# A helical minibinder against a bacterial lipocalin-like protein

The starting design was an 89-residue helical minibinder set against a bacterial lipocalin-like domain-containing protein.

Target: MTHVDLIPTAFTPTGGYGEAGEAKSARSMPAPILDGCTTPLGDGVPDLRGTWRVVDVRSNGEPLKSEDPIWSHVERIEQAGNRAIVTGGGVIHDFRSCDGTLENGVHDVMAADYTTQITVAASYEDGVLVLRPEGADGFEVKRWIEGDELVWDFSSIFVARLQRVEA

Starting binder: MEEELDRDLREYVRFINAMLSPFLHREFRKLFKAFINGEIDAEEFMERMDKLMEEYKDDPSLTLSFIIYKNIKKIFDRLKREFRAKLLQ

Predicted structure:
């Protein structure tokens, strides 16, 4: 039984998780970082936990063509207390606390090259996990639950709906 | 002053690249990286991206890449308008 605060911050492995050049899927993901953690979700924290696959993606209300590789996207969300870990695209982004501060946000590499550093703050706002990258004024990446689906709103550029991957 | 426009657009493209690069077409990623690293300026970036969009216009696997680029164009057009407004004060 491990309290969430005792689990060290996870970082993206050199070159990203999985095999180099391999498509990133649920099978390529490392073991859950918070495995064995029993800390409950904090007060007012929405339960986004799961491994999620894209089942719909739209821009300005129009679905993207099914050939677009975003349709194959899978991500995992782990949560305990106020901590959230979003694993996808080869990166493991560990938000030590979703308290709106950069200090307790992600300080890790971007999925583009697995070397360039980014800093991202996270907060929970009215049932929505909101990510705000440092230096990208007005840019917000939002995630929330509608029914049994995770909604992923990437700064209104696209909106995706994801369903849990069956174990 | 044009360096200010390039800097502002470059930061926006850095964020987009950071978050969405796995979903971008390989040739779009190459140009994003060249622009982010300062190897080309914003006008050259937009010109080369326009050529890529025309070259790949019928490829349905690039719909997100096209949407992202169109948003980048909107941002650059806005930044240019704001820059010109500063010059007229």
């Amino acid at each position: 039984m491990t309290h969430v605060d005792l689990i060290p911050t996870a970082f993206t492995p050199t070159g990203g998780y999985g095999e180099a050049g391999e498509a990133k899927s649920a099978r390529s993901m490392p073991a859950p970082i918070l495995d064995g953690c029993t800390t409950p979700l904090g007060d007012g924290v929405p339960d986004l936990r799961g491994t999620w696959r894209v089942v719909d993606v739209r821009s300005n209300g129009e679905p993207l063509k099914s050939e677009d590789p975003i349709w194959s996207h899978v991500e995992r969300i782990e949560q305990a207390g106020n901590r959230a870990i979003v694993t996808g695209g080869g990166v493991i982004h560990d938000f030590r606390s979703c308290d709106g501060t950069l200090e307790n946000g992600v300080h890790d590499v971007m999925a583009a090259d697995y070397t360039t550093q980014i800093t991202v703050a996270a907060s929970y706002e009215d049932g929505v996990l909101v990510l705000r990258p440092e230096g990208a004024d007005g840019f917000e990446v939002k995630r929330w639950i509608e029914g049994d689906e995770l909604v992923w709103d990437f700064s209104s550029i696209f909106v995706a709906r994801l369903q849990r991957v069956e174990a | 002053m044009e360096e200010e426009l390039d800097r502002d657009l470059r930061e926006y493209v850095r964020f987009i690249n950071a978050m969405l690069s796995p979903f971008l077409h390989r040739e779009f990623r190459k140009l994003f990286k060249a622009f982010i690293n300062g190897e080309i300026d914003a006008e050259e970036f937009m010109e080369r991206m326009d050529k890529l969009m025309e070259e790949y216009k019928d490829d349905p696997s690039l719909t997100l890449s096209f949407i992202i680029y169109k948003n980048i164009k909107k941002i650059f057009d806005r930044l240019k308008r704001e820059f010109r407004a500063k010059l007229l004060q």

The binder's helix 1 lay across the target's strands and loops, with L20 against target F154 and F158, and F23 beside target I70, H73 and W152. Helix 4 and the loop before it met the target's loop from L64 to D68.

Structures and effects on binding all came from a model's assessment of predicted interfaces, not from experiments. Each trial made one or more swaps in the parent sequence, the best design up to that point. Residues not labelled as the target's belong to the binder.

## Helix 1 and the target's strands

Trial 1, A18G/L20F, was predicted to destabilize the complex severely. A18 had touched target M110 and L20 the target's aromatic patch, but the variant could not be placed reliably. Glycine may have loosened the helix, or phenylalanine may have crowded the patch.

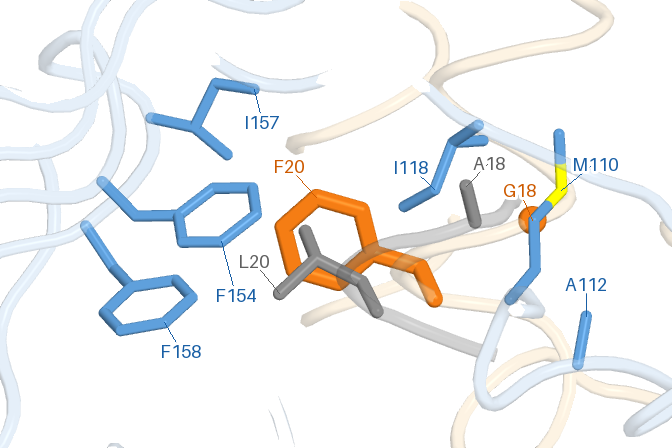
A18G/L20F near target M110, F154 and F158, with old side chains gray, new ones orange and target residues blue. Dashes in these pictures mark polar contacts in a single prediction; the text follows the consensus of the predictions, so the two can differ.

With F23Y in trial 2, computed binding went up, and the variant became the parent sequence. The ring stayed against target I70 and H73, exchanged target W152 for P69, and gained a hydrogen bond to target H73. The added hydroxyl probably suited this partly polar site. Elsewhere, A18 formed a backbone hydrogen bond with target A111, L20 reached target W152, and I68 met target I157.

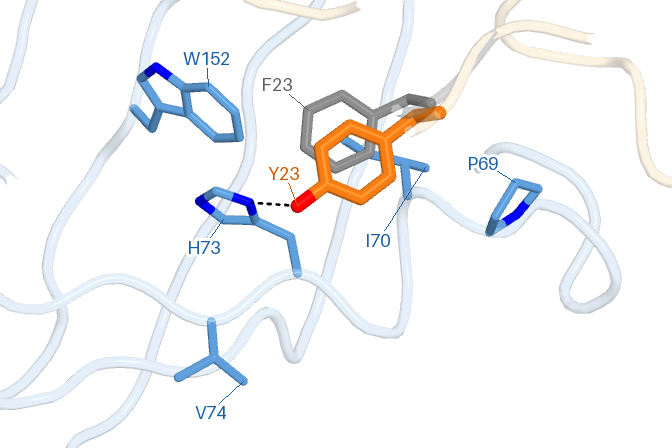
F23Y beside target P69, I70, H73 and W152.

Trial 3, M19E/S61E, gave a better predicted binder and was carried forward. Glutamate at 19 kept methionine's contact with target F154 but lost target V120 and V141, while position 61 stayed against target E67. Y12 gained a hydrogen bond to the backbone of target D137. Neither swap can be credited separately, and their own contacts did not explain the gain.

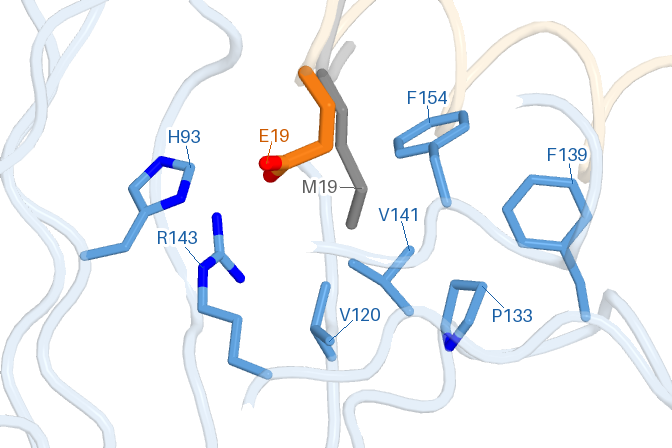
M19E among target V120, V141, R143 and F154.

## The helical core and the loop before helix 4

F32M/K70E, in trial 4, was predicted to stabilize the complex and joined the parent sequence. Neither position touched the target consistently, before or after. However, R14 now met target T116, N17 met target A112, and E19 formed a salt bridge with target R143. The effect was presumably indirect, perhaps a shift in how helix 1 sat.

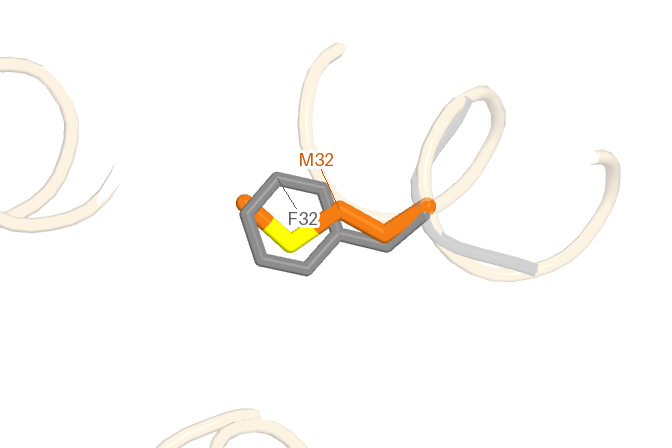
F32M, with no target residue near enough to draw.

Computed binding went down with E61P in trial 5. Positions 60 and 61 both lost touch with target E67, and T63 lost its backbone hydrogen bond to target D68. Proline restricts the backbone and may have bent this loop away from the target.

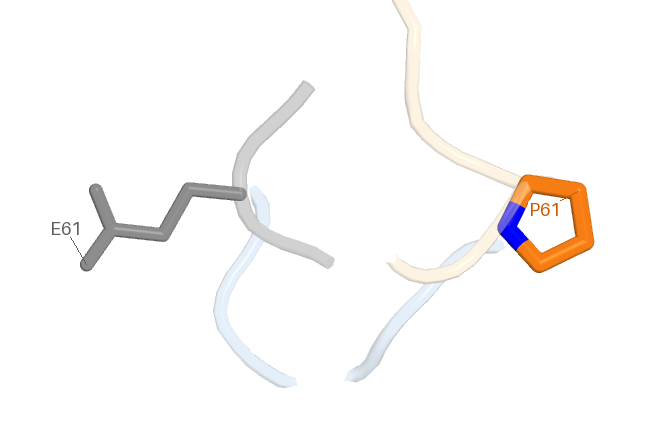
E61P, with the old binder overlaid on the new pose and no target residue in range.

## The target's loops and aromatic patch

Trial 6, E11L/S21L, produced a much poorer predicted binder. Position 11 still touched target G135. Leucine at 21 kept serine's contacts with target A111 and A112 and added target Y114, but P22 lost target A111. The larger side chain may have wedged the helix away from this loop.

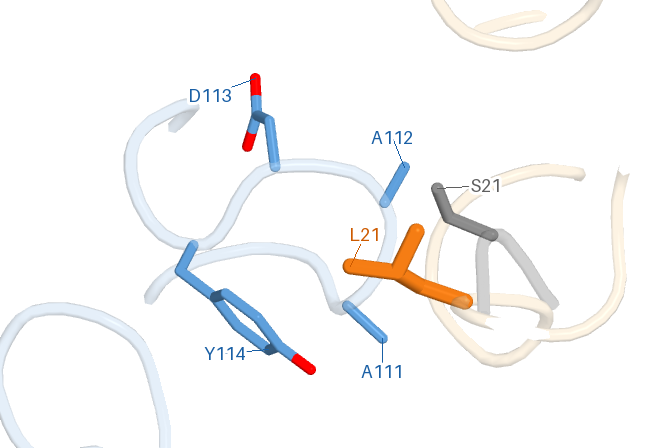
S21L beside target A111, A112 and Y114.

In trial 7, E61Q/I75M was predicted to destabilize the complex. Glutamine still touched target E67, but methionine lost isoleucine's contact with target F139. Y12 also lost its hold on target A136 and D137, and R14 left target T116, suggesting that I75 helped seat the neighbouring helix 1.

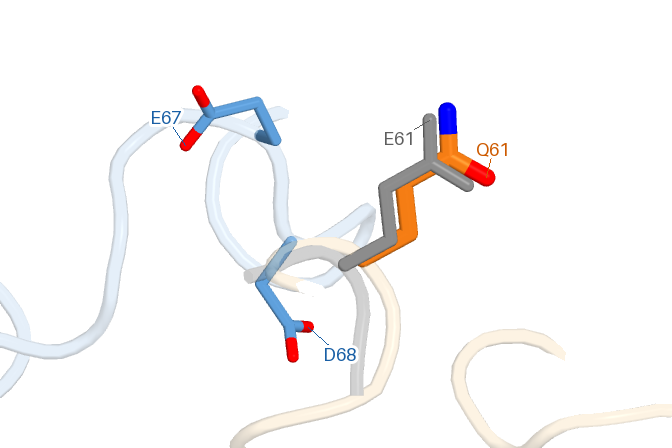
E61Q near target E67 and D68.

Y12H/L20E sent computed binding sharply down in trial 8. Histidine kept the hydrogen bond to the backbone of target D137 but no longer reached target F139. Glutamate occupied leucine's place against target W152, F154 and F158. Burying a charge among aromatic rings is usually costly and was a likely cause, although the smaller ring at 12 may have contributed.

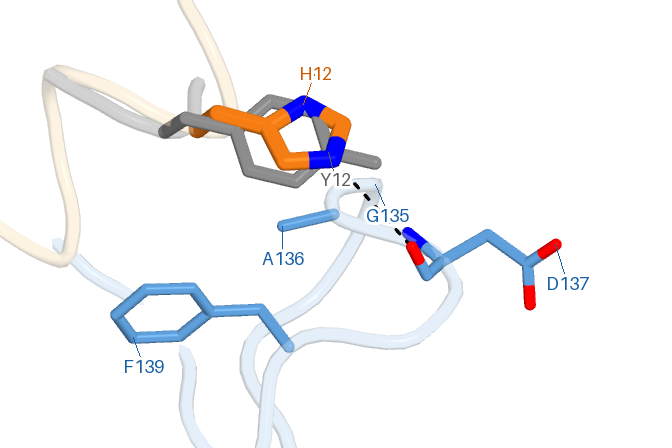
Y12H beside target A136, D137 and F139.

Trial 9, E61M/I75D, was a poorer predicted binder. Methionine remained against target E67, while aspartate failed to hold target F139. Despite new contacts for F15 and T63, Y12 and R14 suffered the same losses as in trial 7. The repetition pointed to I75, but both trials had also changed E61.

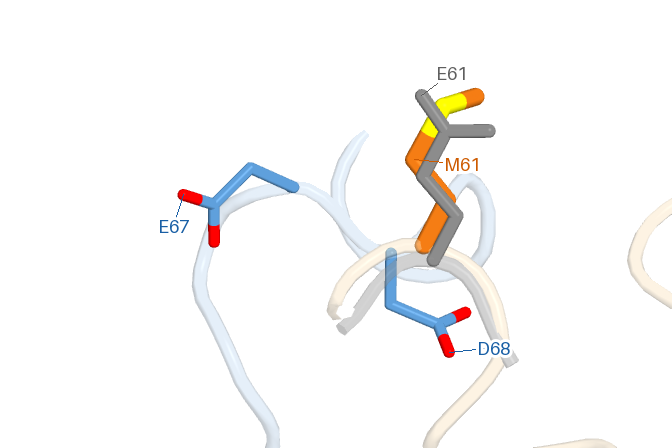
E61M near target E67 and D68.

For L20M/I68S in trial 10, computed binding fell steeply. L20 had rested on the target's aromatic patch and I68 on target I157; without them, the model found no dependable arrangement. A more flexible chain at 20 and a small polar one at 68 plausibly weakened adjoining hydrophobic anchors together.

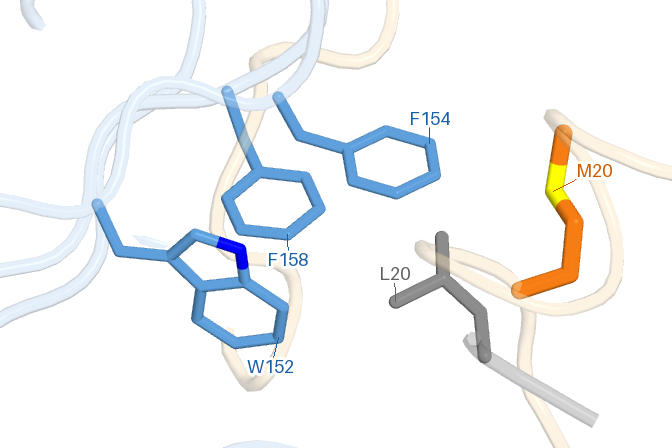
L20M near target W152, F154 and F158, with the variant overlaid on the earlier design's pose.

## Small side chains along helix 1

Trial 11, E11K/S21M, was predicted to destabilize the complex greatly. Lysine still touched target G135, and methionine still touched target A111 and A112, so the contacts offered no explanation. As in trial 6, though, a bulky residue had replaced serine at 21.

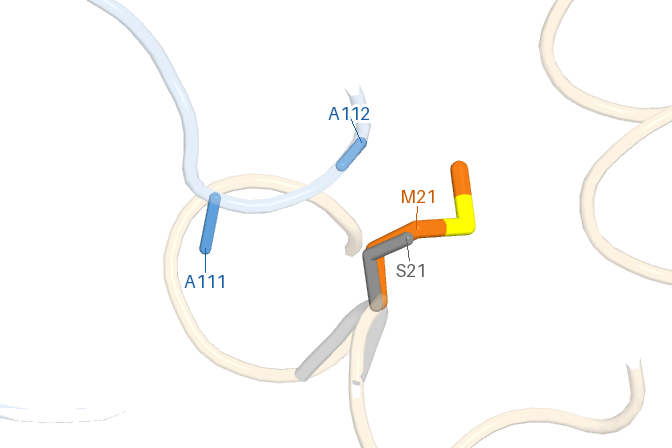
S21M against target A111 and A112.

A18H alone, in trial 12, made a poorer predicted binder. Histidine kept alanine's contact with target I118 and the backbone hydrogen bond to target A111, but traded target M110 for H93. Although N17 and S21 gained contacts, the ring was probably too large or too polar for this site.

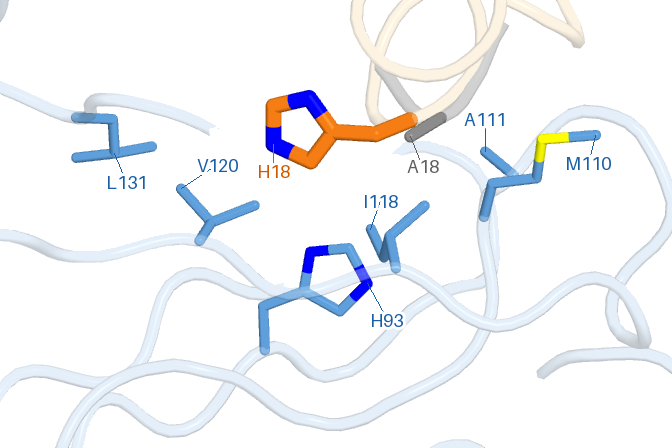
A18H among target H93, M110, A111 and I118.

Computed binding rose with E11P/S21G in trial 13, which became the parent sequence. Proline added target A136 to the existing contact with target G135, while glycine only grazed target A111 and A112. N17 gained a backbone hydrogen bond with target A111 and a contact with target M110, and R29 reached target A112. Removing the side chain at 21 may have let the backbones approach, consistent with trials 6 and 11, but all three also changed position 11.

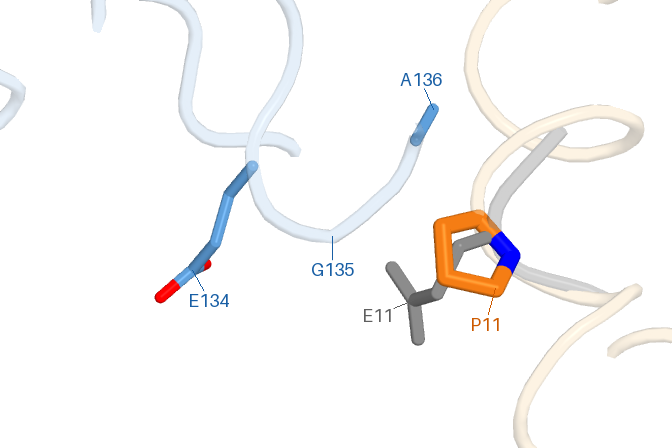
E11P beside target E134, G135 and A136.

Trial 14, A18H/S65T, was predicted to destabilize the complex. This time histidine retained target M110 and I118 and hydrogen-bonded to target H93, while neither residue at 65 had a lasting target contact. The new bond apparently did not repay the cost of accommodating the ring.

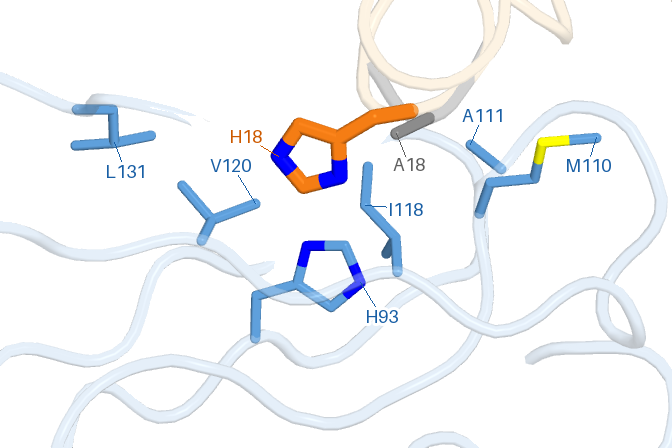
A18H near target H93, M110 and I118.

## Helix 3 and neighbouring contact sites

E47K/T63S left computed binding essentially unchanged in trial 15, and the parent sequence was kept. Position 47 stayed off the interface. Serine preserved threonine's hydrogen bonds to target D68 and added one to the backbone of target K65, suggesting that either hydroxyl side chain could serve here.

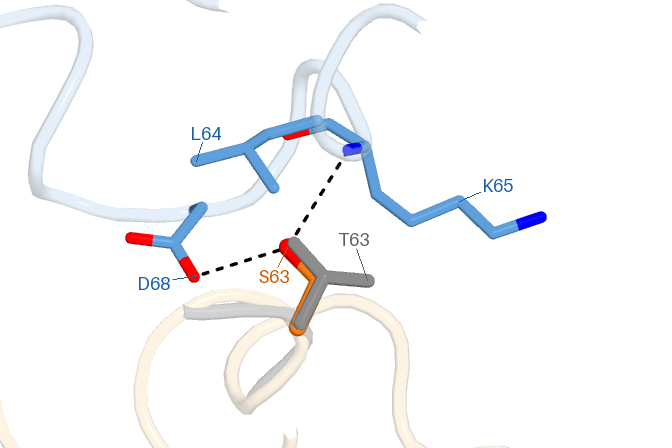
T63S beside target L64, K65 and D68.

With A18H/M46I in trial 16, computed binding went down. Histidine again added a hydrogen bond to target H93 while keeping alanine's contacts, and position 46 made no consistent target contact in either form. This agreed with the single swap in trial 12: extra contacts did not necessarily mean a better fit.

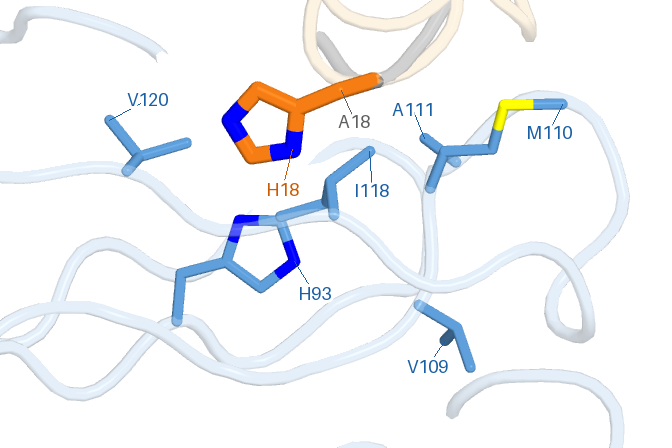
A18H among target H93, V109, M110 and I118.

## What the target wants from a binder

The best design came from trial 13 and carried E11P/M19E/S21G/F23Y/F32M/S61E/K70E. It was a far better predicted binder than the start, with a confidently modelled interface.

Final binder: MEEELDRDLRPYVRFINAELGPYLHREFRKLMKAFINGEIDAEEFMERMDKLMEEYKDDPELTLSFIIYENIKKIFDRLKREFRAKLLQ

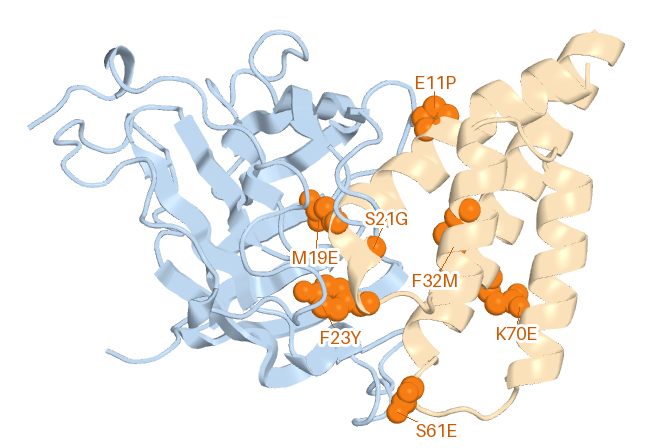
The final complex, with the target pale blue, the binder pale orange and side chains that differ from the start as orange spheres.

The predictions favor a hydrophobic centre: L20 against target W152, F154 and F158, flanked by F15, I16, L64 and I68, with Y12 and I75 covering target F139. Around it they favor polar groups with specific partners: tyrosine at 23 for target H73, threonine or serine at 63 for target D68, and glutamate at 19 for target R143. Glutamate at 61 was also in the favored designs, though its contacts did not show why.

Along the target's loop from M110 to A112, the predictions favor small side chains, alanine at 18 and glycine at 21 (the latter tested with proline at 11), with backbone hydrogen bonds from N17 and A18. They disfavor histidine at 18 and proline at 61. On the evidence of paired swaps only, they also argue against bulk at 21, glycine at 18, and replacing L20, I68 or I75.